# Editing a minibinder against bacterial tRNA-specific adenosine deaminase

The target is a bacterial tRNA-specific adenosine deaminase.

Target sequence: MICFSSQNHYLFMQEAIAEAKKAFTEDEIPVGALLVKNNTIILKEHNRSRQLANPLAHCEKLLIDKILTSEPGFLYDYTLYVTLEPCLMCAGMIILSKIGTVVYGAKDPKAGVVGSLYNVLNDKSFNHHPVVIGGILEQECAFLLEEFFHKKRTL

Starting binder sequence: NEELRRFKRKVRRLLKEGRRKLRKASKKRKLVNLFLELSVQLGVFQVVSPEVKRLFKGVFEAYRNPKISAKEFKRRIFKALDKMEEIGEKLN

Folding the sequences together gives this model.
Amino acid sequence: MICFSSQNHYLFMQEAIAEAKKAFTEDEIPVGALLVKNNTIILKEHNRSRQLANPLAHCEKLLIDKILTSEPGFLYDYTLYVTLEPCLMCAGMIILSKIGTVVYGAKDPKAGVVGSLYNVLNDKSFNHHPVVIGGILEQECAFLLEEFFHKKRTL
Amino acid sequence: NEELRRFKRKVRRLLKEGRRKLRKASKKRKLVNLFLELSVQLGVFQVVSPEVKRLFKGVFEAYRNPKISAKEFKRRIFKALDKMEEIGEKLN
Repeated sequence: MICFSSQNHYLFMQEAIAEAKKAFTEDEIPVGALLVKNNTIILKEHNRSRQLANPLAHCEKLLIDKILTSEPGFLYDYTLYVTLEPCLMCAGMIILSKIGTVVYGAKDPKAGVVGSLYNVLNDKSFNHHPVVIGGILEQECAFLLEEFFHKKRTL
Repeated sequence: NEELRRFKRKVRRLLKEGRRKLRKASKKRKLVNLFLELSVQLGVFQVVSPEVKRLFKGVFEAYRNPKISAKEFKRRIFKALDKMEEIGEKLN
């Protein structure tokens, strides 16, 4: 019996990948993200570290900053979709903002803290533990990053 | 099961369209980018079939292997698509 129950995560990750491709065409590290509430995309963003001359301008941070400006309060009802495993900074923002669910694509062995270097979103020492789902379109998310860095090496 | 029938039709359509585009391409980089587009569109197929997920992974690994020529890479893509079509038709 085929179960289609996880189809929404794949559909939303496809949209996050579209944001990552925009970053790629803008010569930004191709990471894209969405905030979703009630199966509706509320905000989309991609990495803008180069454009903003700001190494902290990760798509997760940009999304969380934007939503908290327009709708102050905790984000329990939001799902964050992101093409790359969150780094330490963004994981801290996820915990502090109380995002209810995090769905990510590719692992980040060098900087990821949601299963690679650490697993801080499942660490009981913190007062918030979102539902975490990884590996959604993992190869596709990983490949986009590999192509970006390959392009940089061959210039 | 109407949902399953719609899914099988979608898989057939996407594979047909993907083959058409891939057939025209010869460079390894163009082939992998066309395959990437298809693999994103077939994301749900990877959920319902771990074998399909392994086939997609195998194609990306073959791309990363510099010893594999563009001609051989193309052959491996079409072999994977043939297997995906077989898997899709056998879904229950």

None of these binders has been made or tested; all structures and binding effects are predictions.

## 1. F7→L

What happens when F7, in the binder's first helix, becomes leucine?

Predicted binding is essentially unchanged. Both side chains rest against target F4, which suggests that this contact does not require an aromatic ring. The starting design remains the running best.

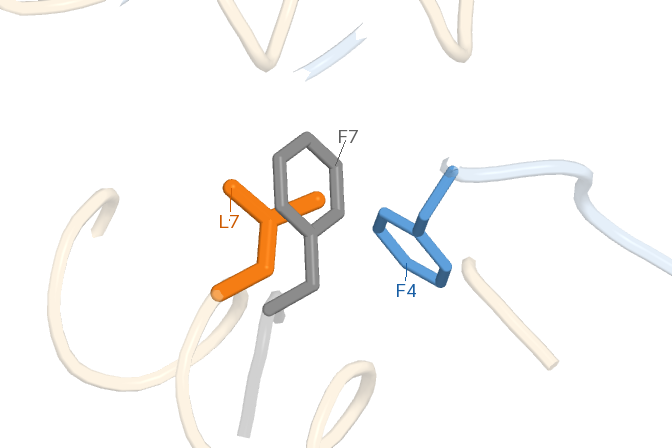
F7→L beside target F4, with the old side chain in gray, the new one in orange and the target in blue. Dashes in these pictures mark polar contacts in a single prediction; the text counts only contacts that most of the models share.

## 2. L36→R

How does arginine fare in place of L36, in the binder's second helix?

Predicted binding is much weaker. L36 lies against target E140 and F143, whereas the mutant cannot be placed reliably on the target. Arginine might seem a natural partner for E140, but the site probably favors a nonpolar side chain. L36 stays for the next comparison.

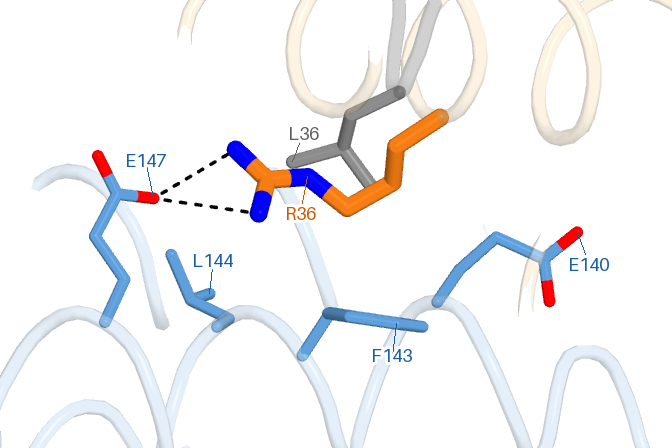
L36→R with target E140, F143, L144 and E147.

## 3. Y63→A

What is the effect of trimming Y63, in the binder's third helix, to alanine?

Predicted affinity decreases, and the edit is dropped. Y63 leans on target F143; with alanine, the binding geometry becomes uncertain. A methyl group presumably cannot replace the broad surface that one aromatic ring offers another.

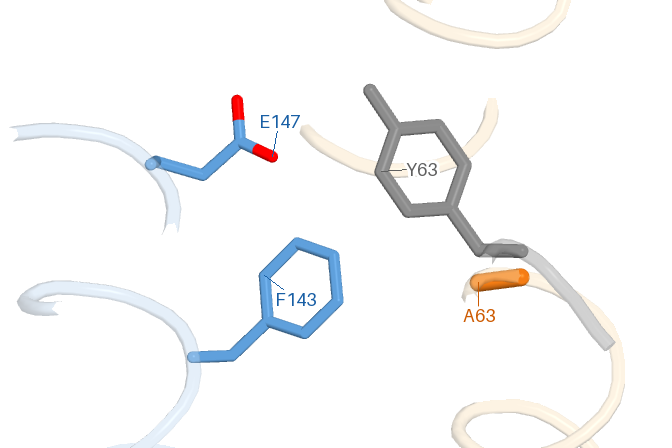
Y63→A with target F143 and E147.

## 4. L36→F

What does phenylalanine do at binder position 36?

Predicted binding is much stronger, and this mutant becomes the running best. F36 keeps leucine's contacts with target E140 and F143 and also reaches L144. Elsewhere, binder R29 settles against target H150, binder N33 meets target F143, and binder E37 forms a salt bridge with target K21. The larger nonpolar side chain seems to fill the site more fully and seat the surrounding helix better.

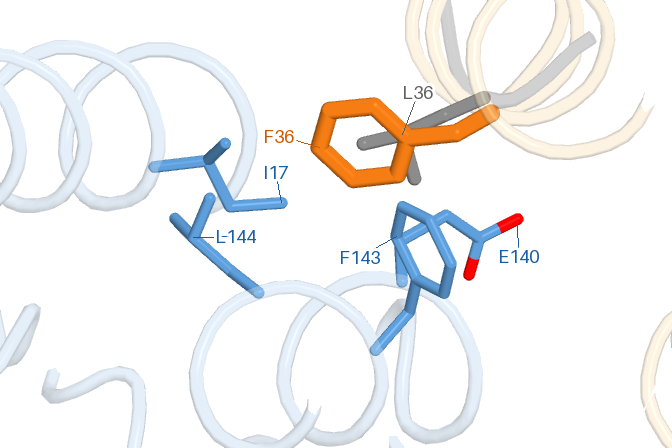
L36→F with target I17, E140, F143 and L144.

## 5. S39→T

Does it matter if S39, in the binder's second helix, becomes threonine?

The edit is predicted to be harmful and is set aside. Both residues touch target E140 and hydrogen-bond to it, so the local contacts do not explain the result. Farther away, binder R29 no longer lies against target H150. Threonine's extra methyl group may nudge a closely fitted helix.

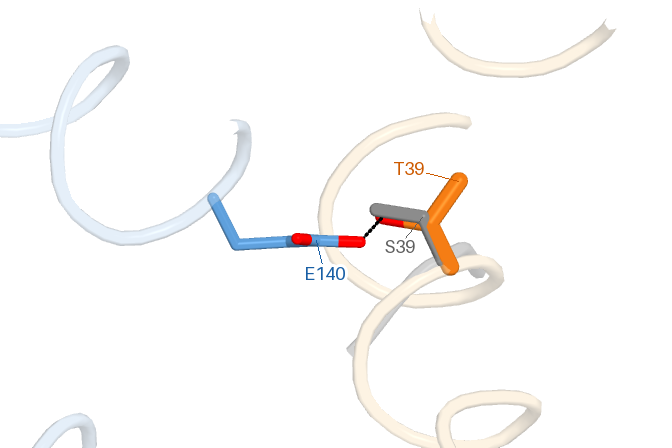
S39→T beside target E140.

## 6. V47→A

What follows from shortening V47, late in the binder's second helix, to alanine?

Predicted affinity increases. Valine touches target S6, Q7 and Y10; alanine keeps Q7 and Y10, while neighboring binder V48 gains contact with Q7. Valine branches at its β-carbon, right beside the backbone, and removing that branch may ease the fit or steady the helix. The running best now carries L36→F and V47→A.

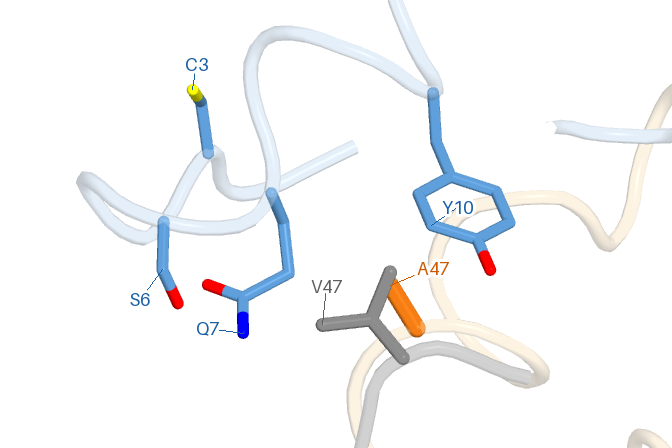
V47→A with target C3, S6, Q7 and Y10.

## 7. N33→F

How does the binder respond to phenylalanine in place of N33, in its second helix?

Predicted binding is about the same, so N33 stays. The ring keeps the contact with target F143 and adds E147. Binder V40 and V44 pick up target Q14 and F4, respectively, but binder A47 and V48 lose target Q7. These gains and losses may cancel.

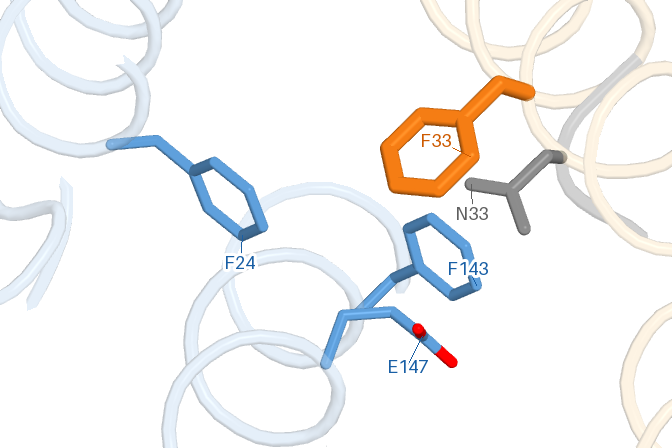
N33→F with target F24, F143 and E147.

## 8. F7→G

What if binder F7 becomes glycine, which has no side chain?

The predicted effect is strongly negative, and F7 is retained. The mutant has no dependable bound arrangement. F7 makes no consistent target contact in the running best, so a lost interface contact is not an obvious cause. Since leucine is tolerated in the starting design, a bulky nonpolar residue here may support the binder's own fold, whereas glycine tends to destabilize helices.

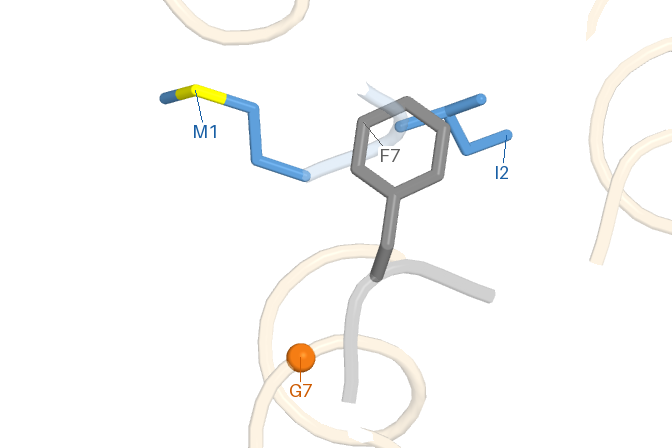
F7→G with target M1 and I2.

## 9. V40→N

What comes of replacing V40, midway along the binder's second helix, with asparagine?

Predicted binding is greatly reduced, and the edit is discarded. The backbone hydrogen bond to target Q14 survives, but valine's packing against target I17 and E140 disappears. Binder V48 also loses target Q7, and binder F60 loses target E140. A polar amide appears to be a poor substitute for valine's nonpolar surface.

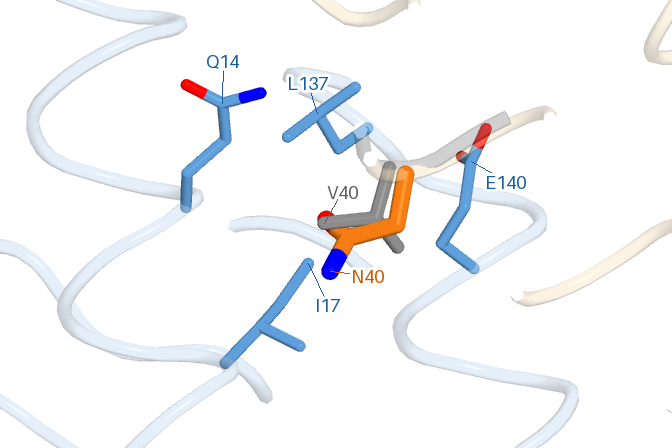
V40→N with target Q14, I17, L137 and E140.

## 10. V40→A

How does alanine compare with valine at the same binder position?

Predicted affinity decreases sharply, so V40 stays. Alanine also keeps the backbone hydrogen bond to target Q14 while losing I17 and E140, and binder V48 again parts from target Q7. Polarity alone therefore cannot explain both mutants: the position seems to need enough nonpolar bulk to reach the target.

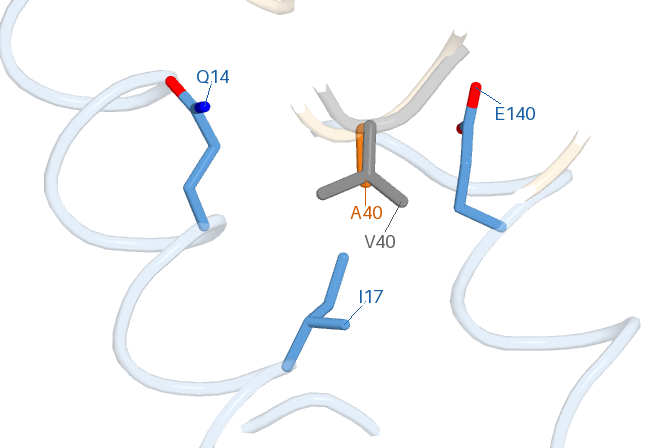
V40→A with target Q14, I17 and E140.

## 11. S39→F

What is the result of exchanging binder S39 for phenylalanine?

Predicted binding is far weaker, and serine is kept. S39 hydrogen-bonds to target E140, which phenylalanine's side chain cannot do, and the mutant's placement is unresolved. Because threonine keeps that bond and still fares worse than serine, limited room is a plausible factor in both results.

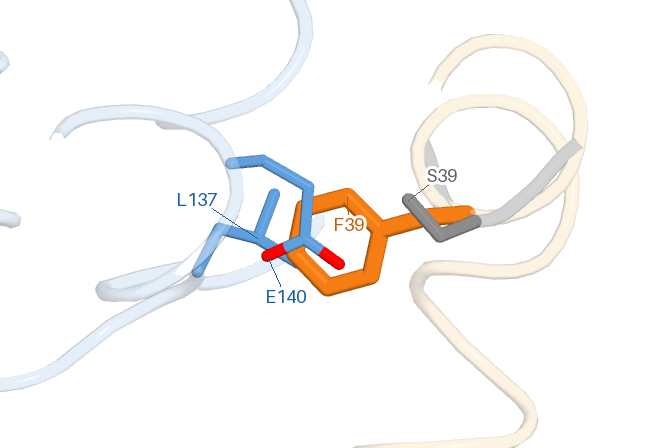
S39→F laid onto the running best's pose, with target L137 and E140.

## 12. A47→H

What happens with histidine in place of binder A47?

Predicted affinity is about level, and A47 remains. Histidine gives up target Q7 but stays against Y10 and hydrogen-bonds to it. The binder shifts: its F36, V40 and V44 gain target I17, Q14 and F4, respectively, while its N33, V44 and V48 lose target F143, L11 and Q7. A larger residue can apparently be accommodated through a trade of contacts.

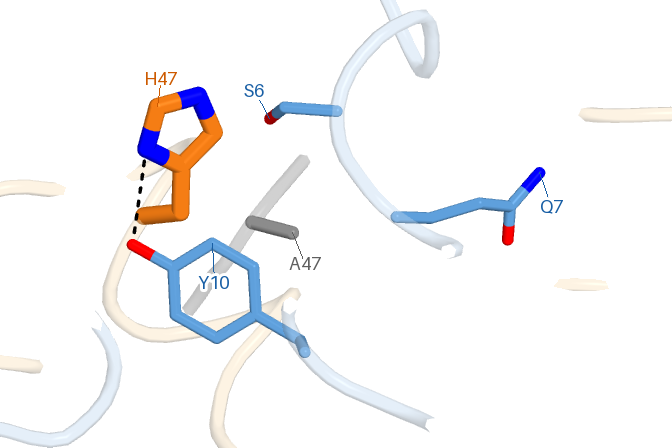
A47→H with target S6, Q7 and Y10.

## 13. A47→I

And how does isoleucine fare at binder position 47?

Predicted binding is reduced, so alanine stays. Both residues touch target Q7 and Y10. Binder V40 gains target Q14 and binder Q46 gains target Y10, while binder N33 and V48 lose target F143 and Q7. Isoleucine and valine both trail alanine, yet histidine does not, which points to β-branching rather than size as the likely problem.

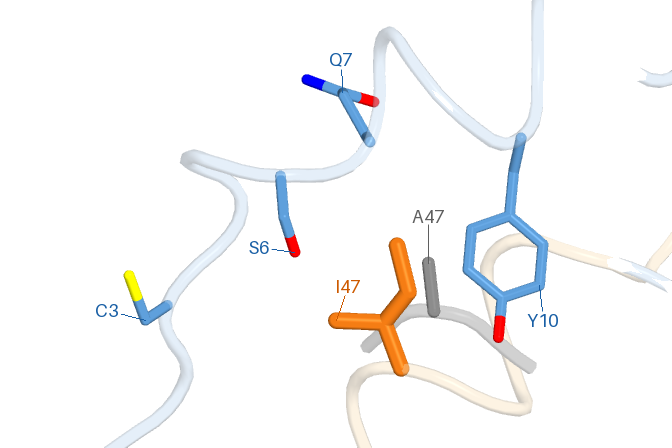
A47→I with target C3, S6, Q7 and Y10.

## 14. V32→G

What does glycine do in place of V32, in the binder's second helix?

Predicted binding is improved. Valine sits against target F143, which glycine only grazes. However, binder Y63 now touches and hydrogen-bonds to target E147, and binder V40 gains target Q14, although binder A47 and V48 lose target Q7. Removing the side chain may let Y63 approach the target, outweighing glycine's usual cost in a helix. V32→G joins L36→F and V47→A in the running best.

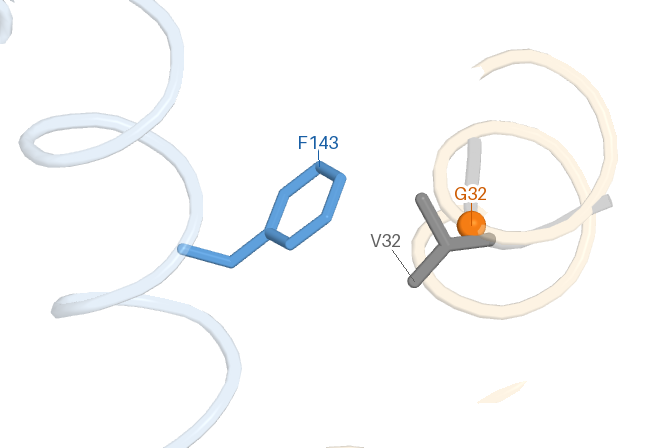
V32→G beside target F143.

## 15. E37→D

Does shortening E37, in the binder's second helix, to aspartate make a difference?

The edit is predicted to be harmless, but it brings no clear gain and is not kept. Either acid forms a salt bridge with target K21, whose long, flexible side chain can probably adjust to the difference in reach.

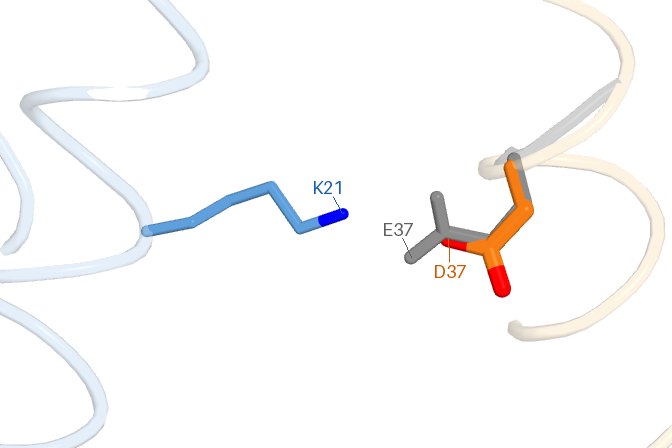
E37→D beside target K21.

## 16. N33→F

How does N33→F fare now that the neighboring binder residue is G32?

Predicted binding is again essentially unchanged. Phenylalanine adds target E147 to the existing F143 contact, but this time binder R29 loses its hydrogen bond to target H150. The ring shows no clear net benefit in either setting, and the running best keeps N33.

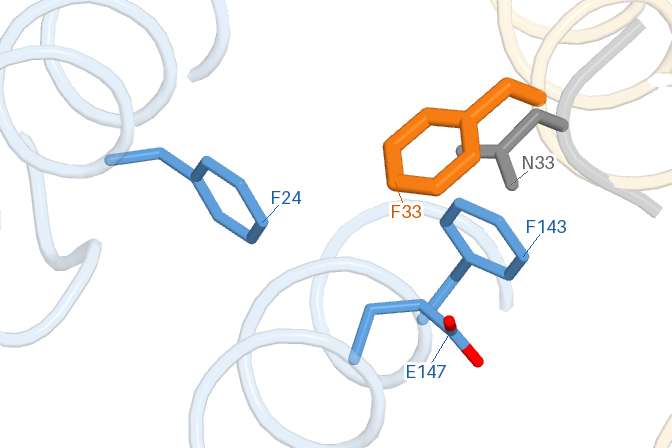
N33→F with target F24, F143 and E147.

## 17. Q41→E

What is the effect of turning Q41, in the binder's second helix, into glutamate?

The predicted effect is neutral, and Q41 stays. Both side chains merely brush target Q14, so the added charge probably lies too far to the side of the interface to matter.

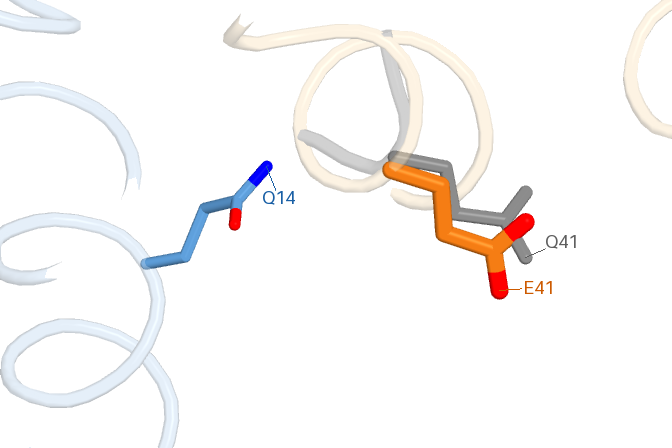
Q41→E beside target Q14.

## What this target wants from a binder

The best design overall carries V32→G, L36→F and V47→A, and its predicted binding is much stronger than that of the starting design.

Final binder sequence: NEELRRFKRKVRRLLKEGRRKLRKASKKRKLGNLFFELSVQLGVFQAVSPEVKRLFKGVFEAYRNPKISAKEFKRRIFKALDKMEEIGEKLN

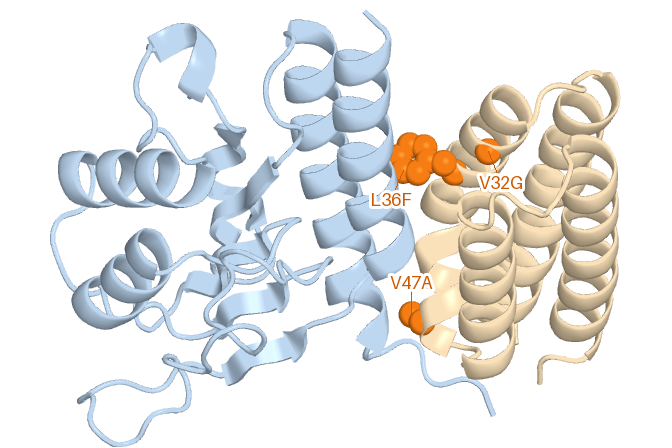
The final complex, with the target in pale blue, the binder in pale orange and the side chains that differ from the start as orange spheres.

In the confidently predicted final interface, the binder's second helix is central. The predictions favor a large nonpolar ring at position 36, against target K21, E140, F143 and L144, and valine's nonpolar bulk at 40, against target Q14, I17 and E140. At 39 they favor a small serine, which joins binder Q46 in hydrogen-bonding to target E140.

The third helix adds F60 and Y63 against target F143, with tyrosine preferred to alanine at 63. Binder R29, E37 and R64 form salt bridges with target E147, K21 and E146, respectively, while binder E3, F7, V48, L91 and N92 meet the target's N-terminal loop.

Less bulk is favored at two binder positions: glycine over valine at 32, and alanine over β-branched residues at 47, where histidine is also tolerated. The edits tried at 33, 37 and 41 make little difference. The predictions argue against arginine at 36, threonine or phenylalanine at 39, a smaller or polar residue at 40, and glycine at 7, where either phenylalanine or leucine serves.